The starting design is a 118-residue nanobody (VHH), modelled against a PadR family transcriptional regulator from Pseudonocardia. Its three CDRs cover the end of a target helix, the following strand and the loop beyond.

Target sequence: MMRSYVQAHLDLLLLAAIRAEPGDGAAVIRHLRERSGGKFAPSSQRVYAALHHLERNRLVERYPEPRRYTLTNSGRRSLEMKRKELDSFVAGVHAVLGQGGAKARPTRAPAASPGSRSPRRG

Starting nanobody: EVQLVESGGGLVQPGGSLRLSCAASDYTFSISNEGWYRQAPGKGREFVAAITRSGGTAYADSVKGRFTISRDNSKNTVYLQMNSLRAEDTAVYYCAATLIGSPDPDYWGQGTQVTVSS

Computed backbone of the complex, before any changes:
């Protein structure tokens, strides 16, 4: 389950990690694992395949010394768009779960969902 | 295949300047970066400068402030402007191109000699 969610959003996660901490592929993998408390641990094979795809599409670029990925201007724009799309999706899910949870349990007063607030501009 | 041809090397006095050129034939692959490396007699090849697809640059500490890498995309040519040359800059200078996914350069020119001597 978590593996499928990470894979579906891998481009977003990689762009975010590179923006926060430019580094090589190993550093990117480490950043994801550490910042997620171990929850995001995609395989190296998947990460490198995605990084190569991002580079071919000019969303990231790579320096040889020290070896590191950095975001291009297009990469920054893509990250912002992907973040807004995810925020909107999560807000919708929480609205349904908060509404559905409250309606599905009529003997319990509904609580405001922490993720029900509108997506914010990044 | 990418072919890289360097030019512009030669003999120069300390404090002098040279401009190296690296003309690329054709790109059939996705290039990650292009750069200059050098090899002094009896030493290994070392990084000098790189330029990314978007024009970002990086330099070895030993040449920062003295060398400038640039690219003219209309001519498929990368340049290395070398100012304030020192005896320790004496080397064969190689142009290189690194493919997306490769840890090290994939294509090399044949090299151009730079000699800094009184």

Numbering runs sequentially along each chain and follows no antibody scheme. In CDR1, S32 hydrogen bonds to target E55, and N33 to the backbone of target R62. In CDR2, T52 and S54 hydrogen bond to target E61, while R53 lies against target R58. Binder N33, F47 and A50 surround target P64. CDR3 rests I100 on the helix, makes backbone hydrogen bonds to target R62 and R67, and pairs D104 with that same R67.

All structures and effects described here come from computation, not from experiment. The baseline is the best design so far, initially the starting one.

## Design 1: S54K

For binding to the target, S54K is predicted to be very harmful. The serine hydrogen bonds to target E61 through both its side chain and its backbone. Lysine might seem a natural partner for that glutamate, but the variant cannot be placed reliably on the target, so the cause stays open.

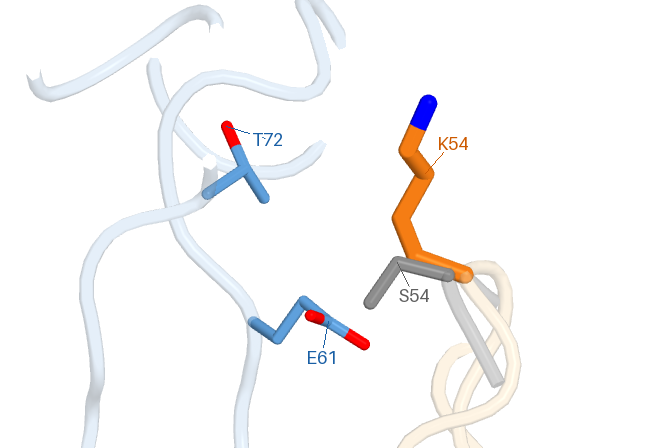
S54K beside target E61 and T72, with the old side chain in gray, the new one in orange and target residues in blue. The close-ups each come from a single predicted structure, whose polar contacts are dashed; the description keeps to bonds found in a majority of the models.

## Design 2: G101E

When G101E is introduced, predicted binding improves. The CDR3 glycine only grazes target H52 and R62, whereas glutamate forms a salt bridge with R56 on the target helix, the likely source of the gain. Binder I100 also picks up a backbone hydrogen bond to target R62, while S54 loses its backbone bond to target E61. This becomes the baseline.

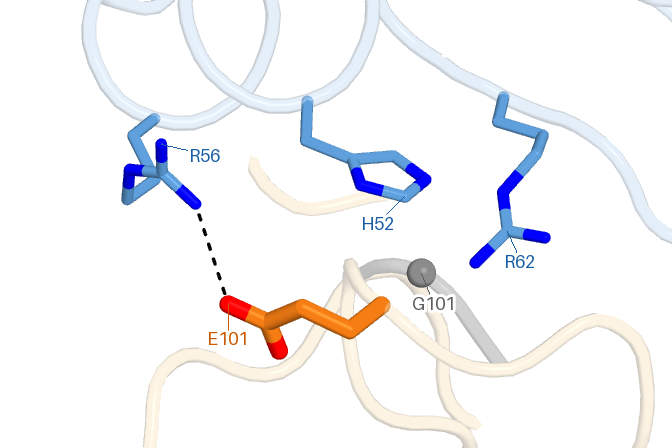
G101E with target H52, R56 and R62.

## Design 3: T98P

Compared with the baseline, the binder carrying T98P shows a large loss of predicted affinity. T98 has only marginal contact with target R62, yet the variant has no dependable binding pose. Proline restricts the backbone and removes an amide hydrogen, so it may distort the adjoining stretch of CDR3 that holds the target.

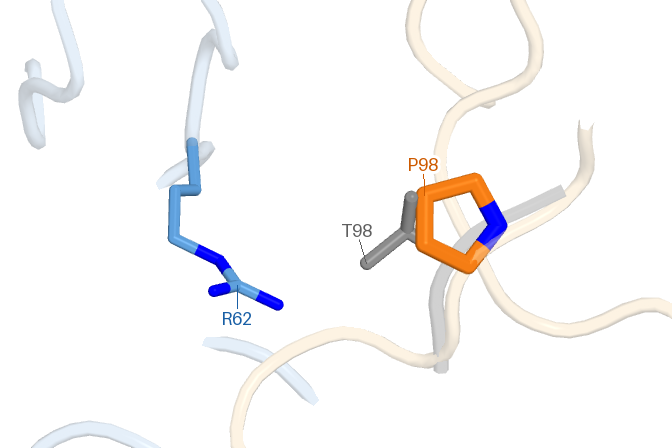
T98P near target R62, with the variant laid onto the baseline pose.

## Design 4: E101N

E101N is computed to be harmful to binding. Asparagine lies against target H52 but, being neutral, cannot keep the salt bridge to target R56, which suggests that the charge matters. Binder S32 and R53 also lose hydrogen bonds, to target R62 and the E55 backbone respectively. E101 stays.

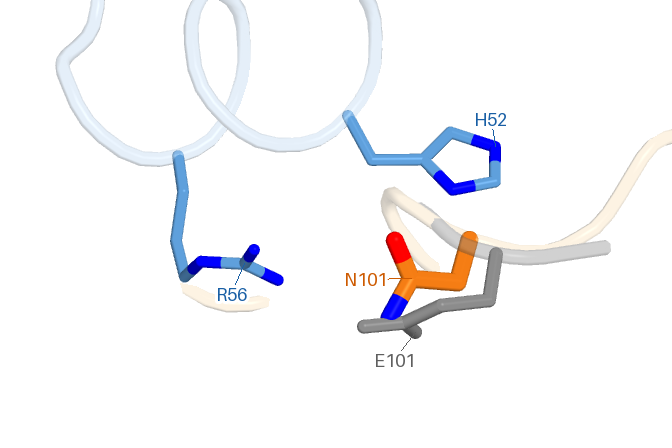
E101N with target H52 and R56.

## Design 5: L99I/S102D

With L99I/S102D in the baseline, predicted binding is essentially unchanged. Both CDR3 positions hydrogen bond to target R62 through their backbones, before and after, which probably explains why the side chains can vary. Binder R53 and P103 make extra contacts to no clear benefit, and the pair is not kept.

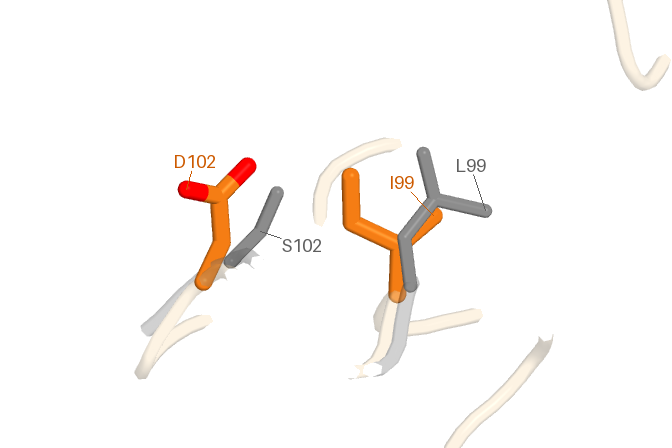
L99I/S102D, with no target residue close enough to be drawn.

## Design 6: S102F

Relative to the baseline, the S102F binder shows no real change in modelled affinity. The backbone bond to target R62 survives, and the ring finds no packing partner on the target. This again suggests that position 102 works through its main chain. Serine is retained.

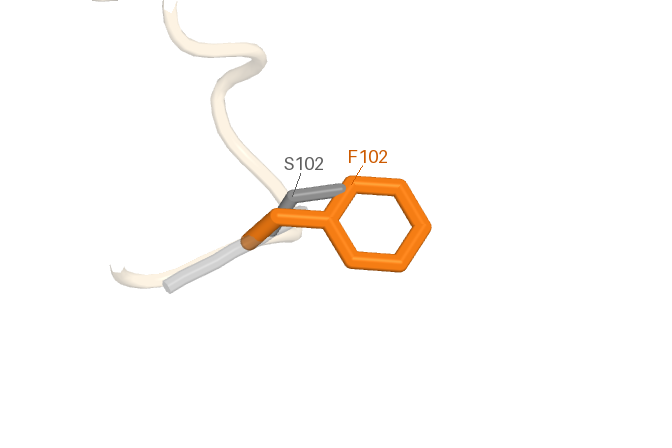
S102F, with no target residue near enough to appear.

## Design 7: E101F

For target binding, E101F is predicted to be severely harmful. Like asparagine, phenylalanine touches target H52 and gives up the salt bridge to target R56. A ring is apparently no substitute for the charge pair, although the contacts do not explain why this loss is the larger one.

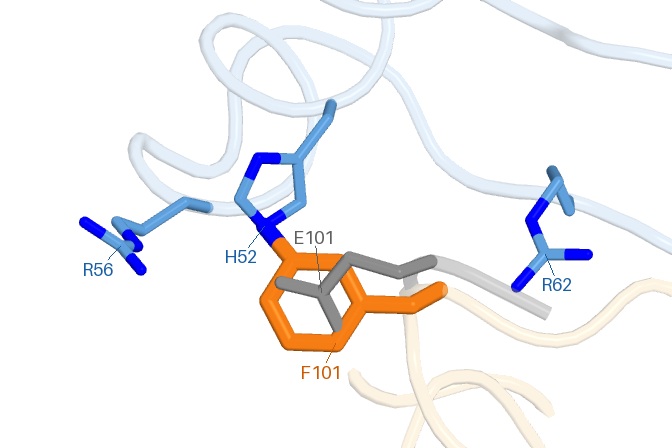
E101F among target H52, R56 and R62.

## Design 8: N33E

Introducing N33E greatly weakens predicted binding. The CDR1 asparagine hydrogen bonds to the backbone of target R62 and sits against target P64, while the variant yields no trustworthy complex. Glutamate is longer, charged and unable to donate a side-chain hydrogen bond, any of which could be a problem so close to the target backbone.

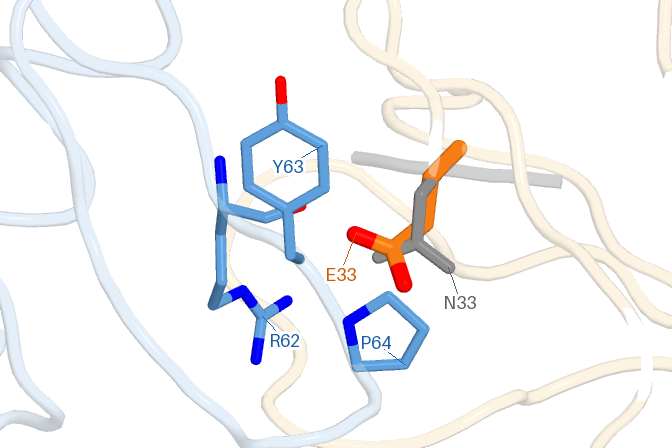
N33E superimposed on the baseline pose, with target R62, Y63 and P64.

## Design 9: S32E/R53W

Against the baseline, S32E/R53W shows a large drop in computed affinity. S32 hydrogen bonds to target E55 and R62. Its replacement gains a salt bridge to target R58 but brings negative charge next to E55. Tryptophan removes the like-charge pairing of binder R53 with target R58, along with a hydrogen bond to the target E55 backbone. Binder I100 loses contacts too. Acid repulsion is plausible, but this design cannot separate the two substitutions.

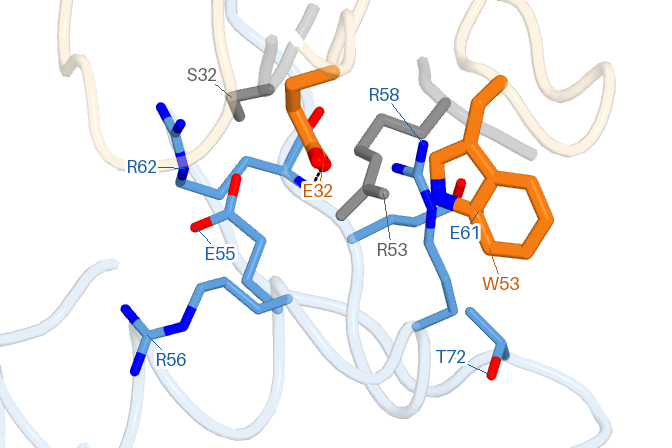
S32E/R53W with target E55, R56, R58, E61 and R62.

## Design 10: T52Y/E101H

T52Y/E101H is predicted to do great harm to binding. It removes both the threonine that hydrogen bonds to target E61 and the glutamate that pairs with target R56. No reliable pose emerges, and either change or both could be responsible.

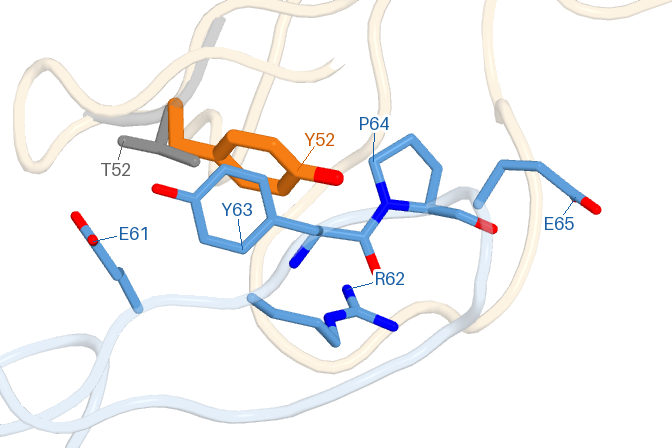
T52Y from the double variant, laid onto the baseline pose beside target E61, R62, Y63, P64 and E65.

## Design 11: P103E

When P103E goes into the baseline, modelled binding stays about the same. The proline only brushes target R62 and R67, and glutamate adds a salt bridge to R67. Binder D104 already pairs with that arginine in the starting design, so another acid may add little. Binder R53 also loses its bond to the target E55 backbone. The substitution is not carried forward.

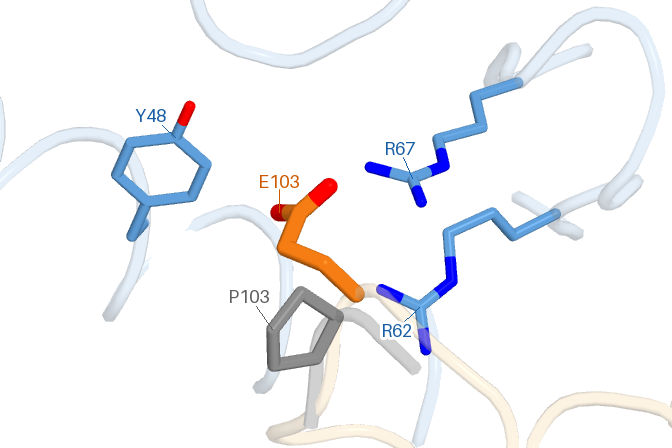
P103E with target Y48, R62 and R67.

## Design 12: T52F

The binder carrying T52F has far lower predicted affinity than the baseline. Phenylalanine still contacts target E61 and Y63 and now reaches P64, but it has no hydroxyl to bond with E61. In CDR1, S32 and N33 lose their hydrogen bonds to target R62, and N33 comes off P64. The ring appears to cost a polar contact and displace its neighbours as well.

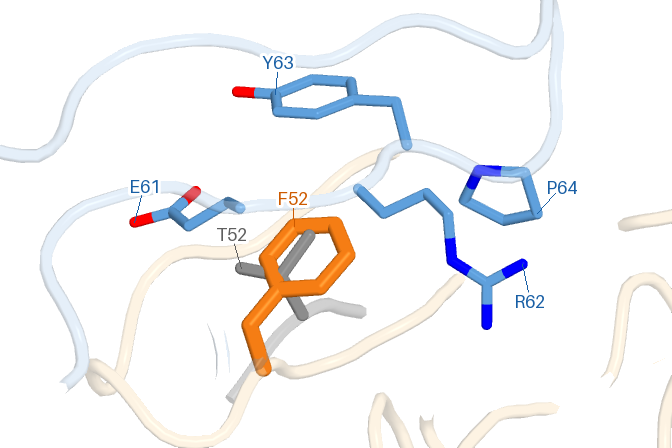
T52F against target E61, R62, Y63 and P64.

## Design 13: S32E

On its own, S32E is computed to be very harmful to binding. A small hydrogen bond donor gives way to a carboxylate close to target E55 and E61, so repulsion is the likely cause. Binder I100 also loses its contacts with target H52, R56 and R62. S32E could therefore account for the result of design 9, though the effect of R53W alone remains unknown.

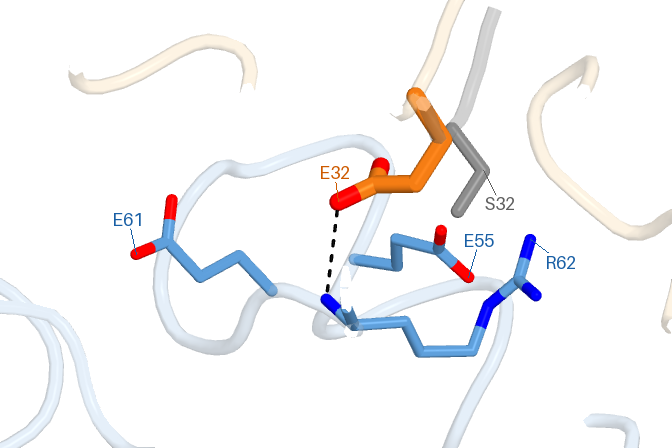
S32E with target E55, E61 and R62.

## Design 14: S54K/P103R

Adding S54K/P103R sharply weakens predicted binding. The variant gives up the serine that bonds to target E61, puts an arginine at a position near target R62 and R67, and finds no convincing pose. Repulsion may contribute, but S54K was already very damaging in the starting design, so P103R cannot be judged separately.

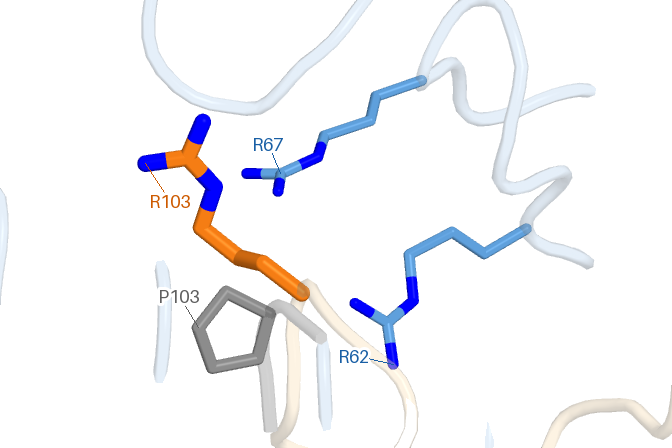
P103R from the double variant, overlaid on the baseline pose near target R62 and R67.

## Design 15: T57L/A58S

Compared with the baseline, T57L/A58S shows a gain in predicted affinity. Binder S58 keeps the alanine's contact with target Y63 and adds a hydrogen bond to the backbone of target E65. Binder position 57 only skims Y63 with either side chain. Elsewhere, N33 and S54 lose hydrogen bonds to the target R62 backbone and E61, respectively. The new hydroxyl is a plausible explanation, but neither substitution is tested alone. Both enter the baseline.

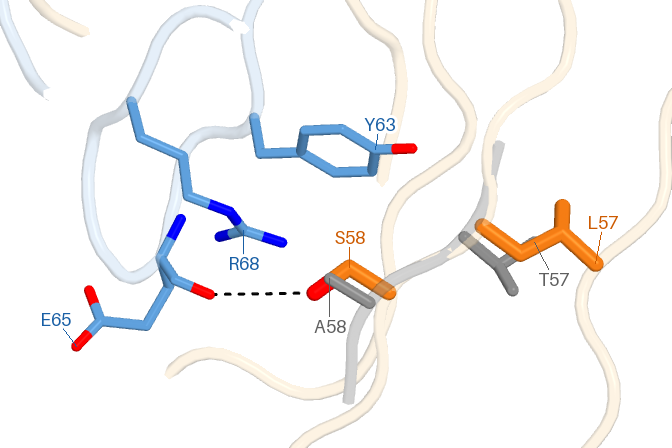
T57L/A58S with target Y63, E65 and R68.

## Design 16: S54Y

For binding to the target, S54Y is predicted to be beneficial. In this baseline the serine merely rests against target E61. Tyrosine packs against target E55, R58 and E61, and hydrogen bonds to the backbone of E55, R56 and R58 where the helix ends. Helix ends often expose free carbonyls, which probably suits a long side chain tipped with a hydroxyl. Binder R53 gives up its own bonds to that backbone, and S54Y joins the baseline.

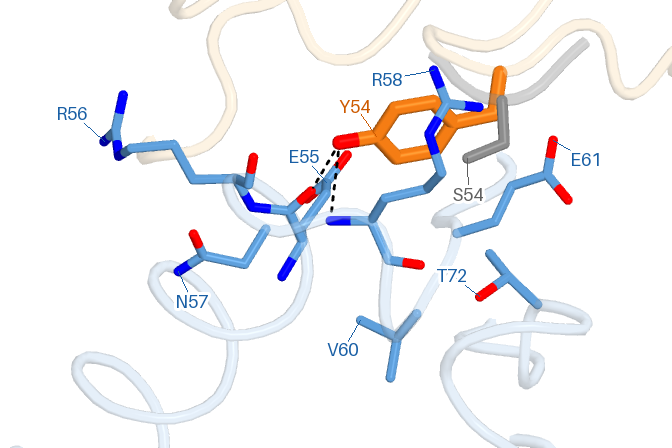
S54Y with target E55, R56, N57, R58, V60 and E61.

## Design 17: Y54A/E101D

When Y54A/E101D is introduced, predicted binding is weakened. Alanine keeps only the contact with target E61, and aspartate, a methylene shorter than glutamate, makes no salt bridge to target R56. Binder R53 regains its bonds to the helix end without making up the difference. Both new side chains seem too short, though their shares of the loss are unknown. Neither is kept.

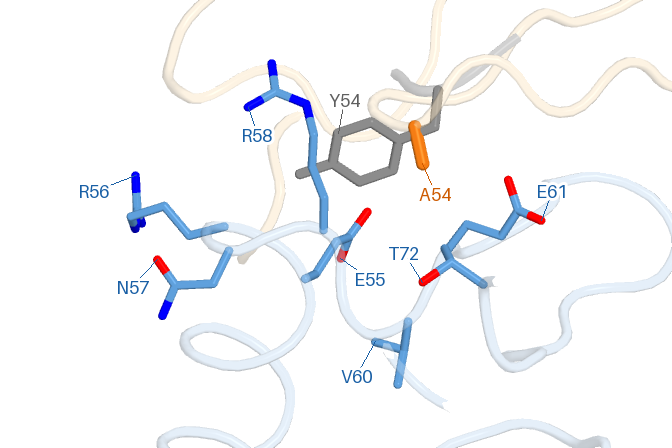
Y54A with target E55, R56, N57, R58, V60 and E61.

## What the predictions favor

The best overall is design 16, which carries S54Y/T57L/A58S/G101E. Its interface is modelled with confidence, and it is predicted to bind far better than the starting design.

Final nanobody: EVQLVESGGGLVQPGGSLRLSCAASDYTFSISNEGWYRQAPGKGREFVAAITRYGGLSYADSVKGRFTISRDNSKNTVYLQMNSLRAEDTAVYYCAATLIESPDPDYWGQGTQVTVSS

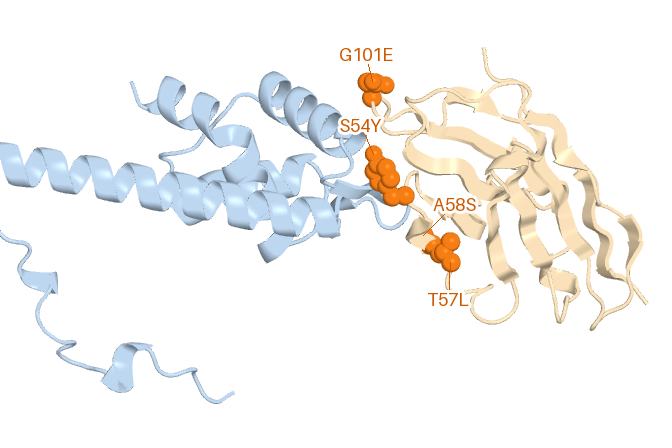
The final complex, with the target in pale blue, the binder in pale orange and the side chains that differ from the start as orange spheres.

At the target helix, the predictions favor glutamate at binder position 101, with the charge and reach to pair with target R56, next to the hydrophobic I100. They also favor tyrosine at 54, bonding to the backbone at the helix end. Along the target strand and loop, small polar binder residues are preferred: S32 at target E55 and R62, T52 at target E61, and N33 beside F47 and A50 around target P64. Binder S58, introduced together with L57, adds a bond to the target E65 backbone.

CDR3 holds target R62 through its backbone and pairs D104 with target R67. The changes L99I/S102D, S102F and P103E are tolerated there but bring no predicted gain. In the binder, the predictions argue against glutamate at 32 or 33, an aromatic ring at 52, lysine at 54, proline at 98, and replacements at 101 that give up the salt bridge.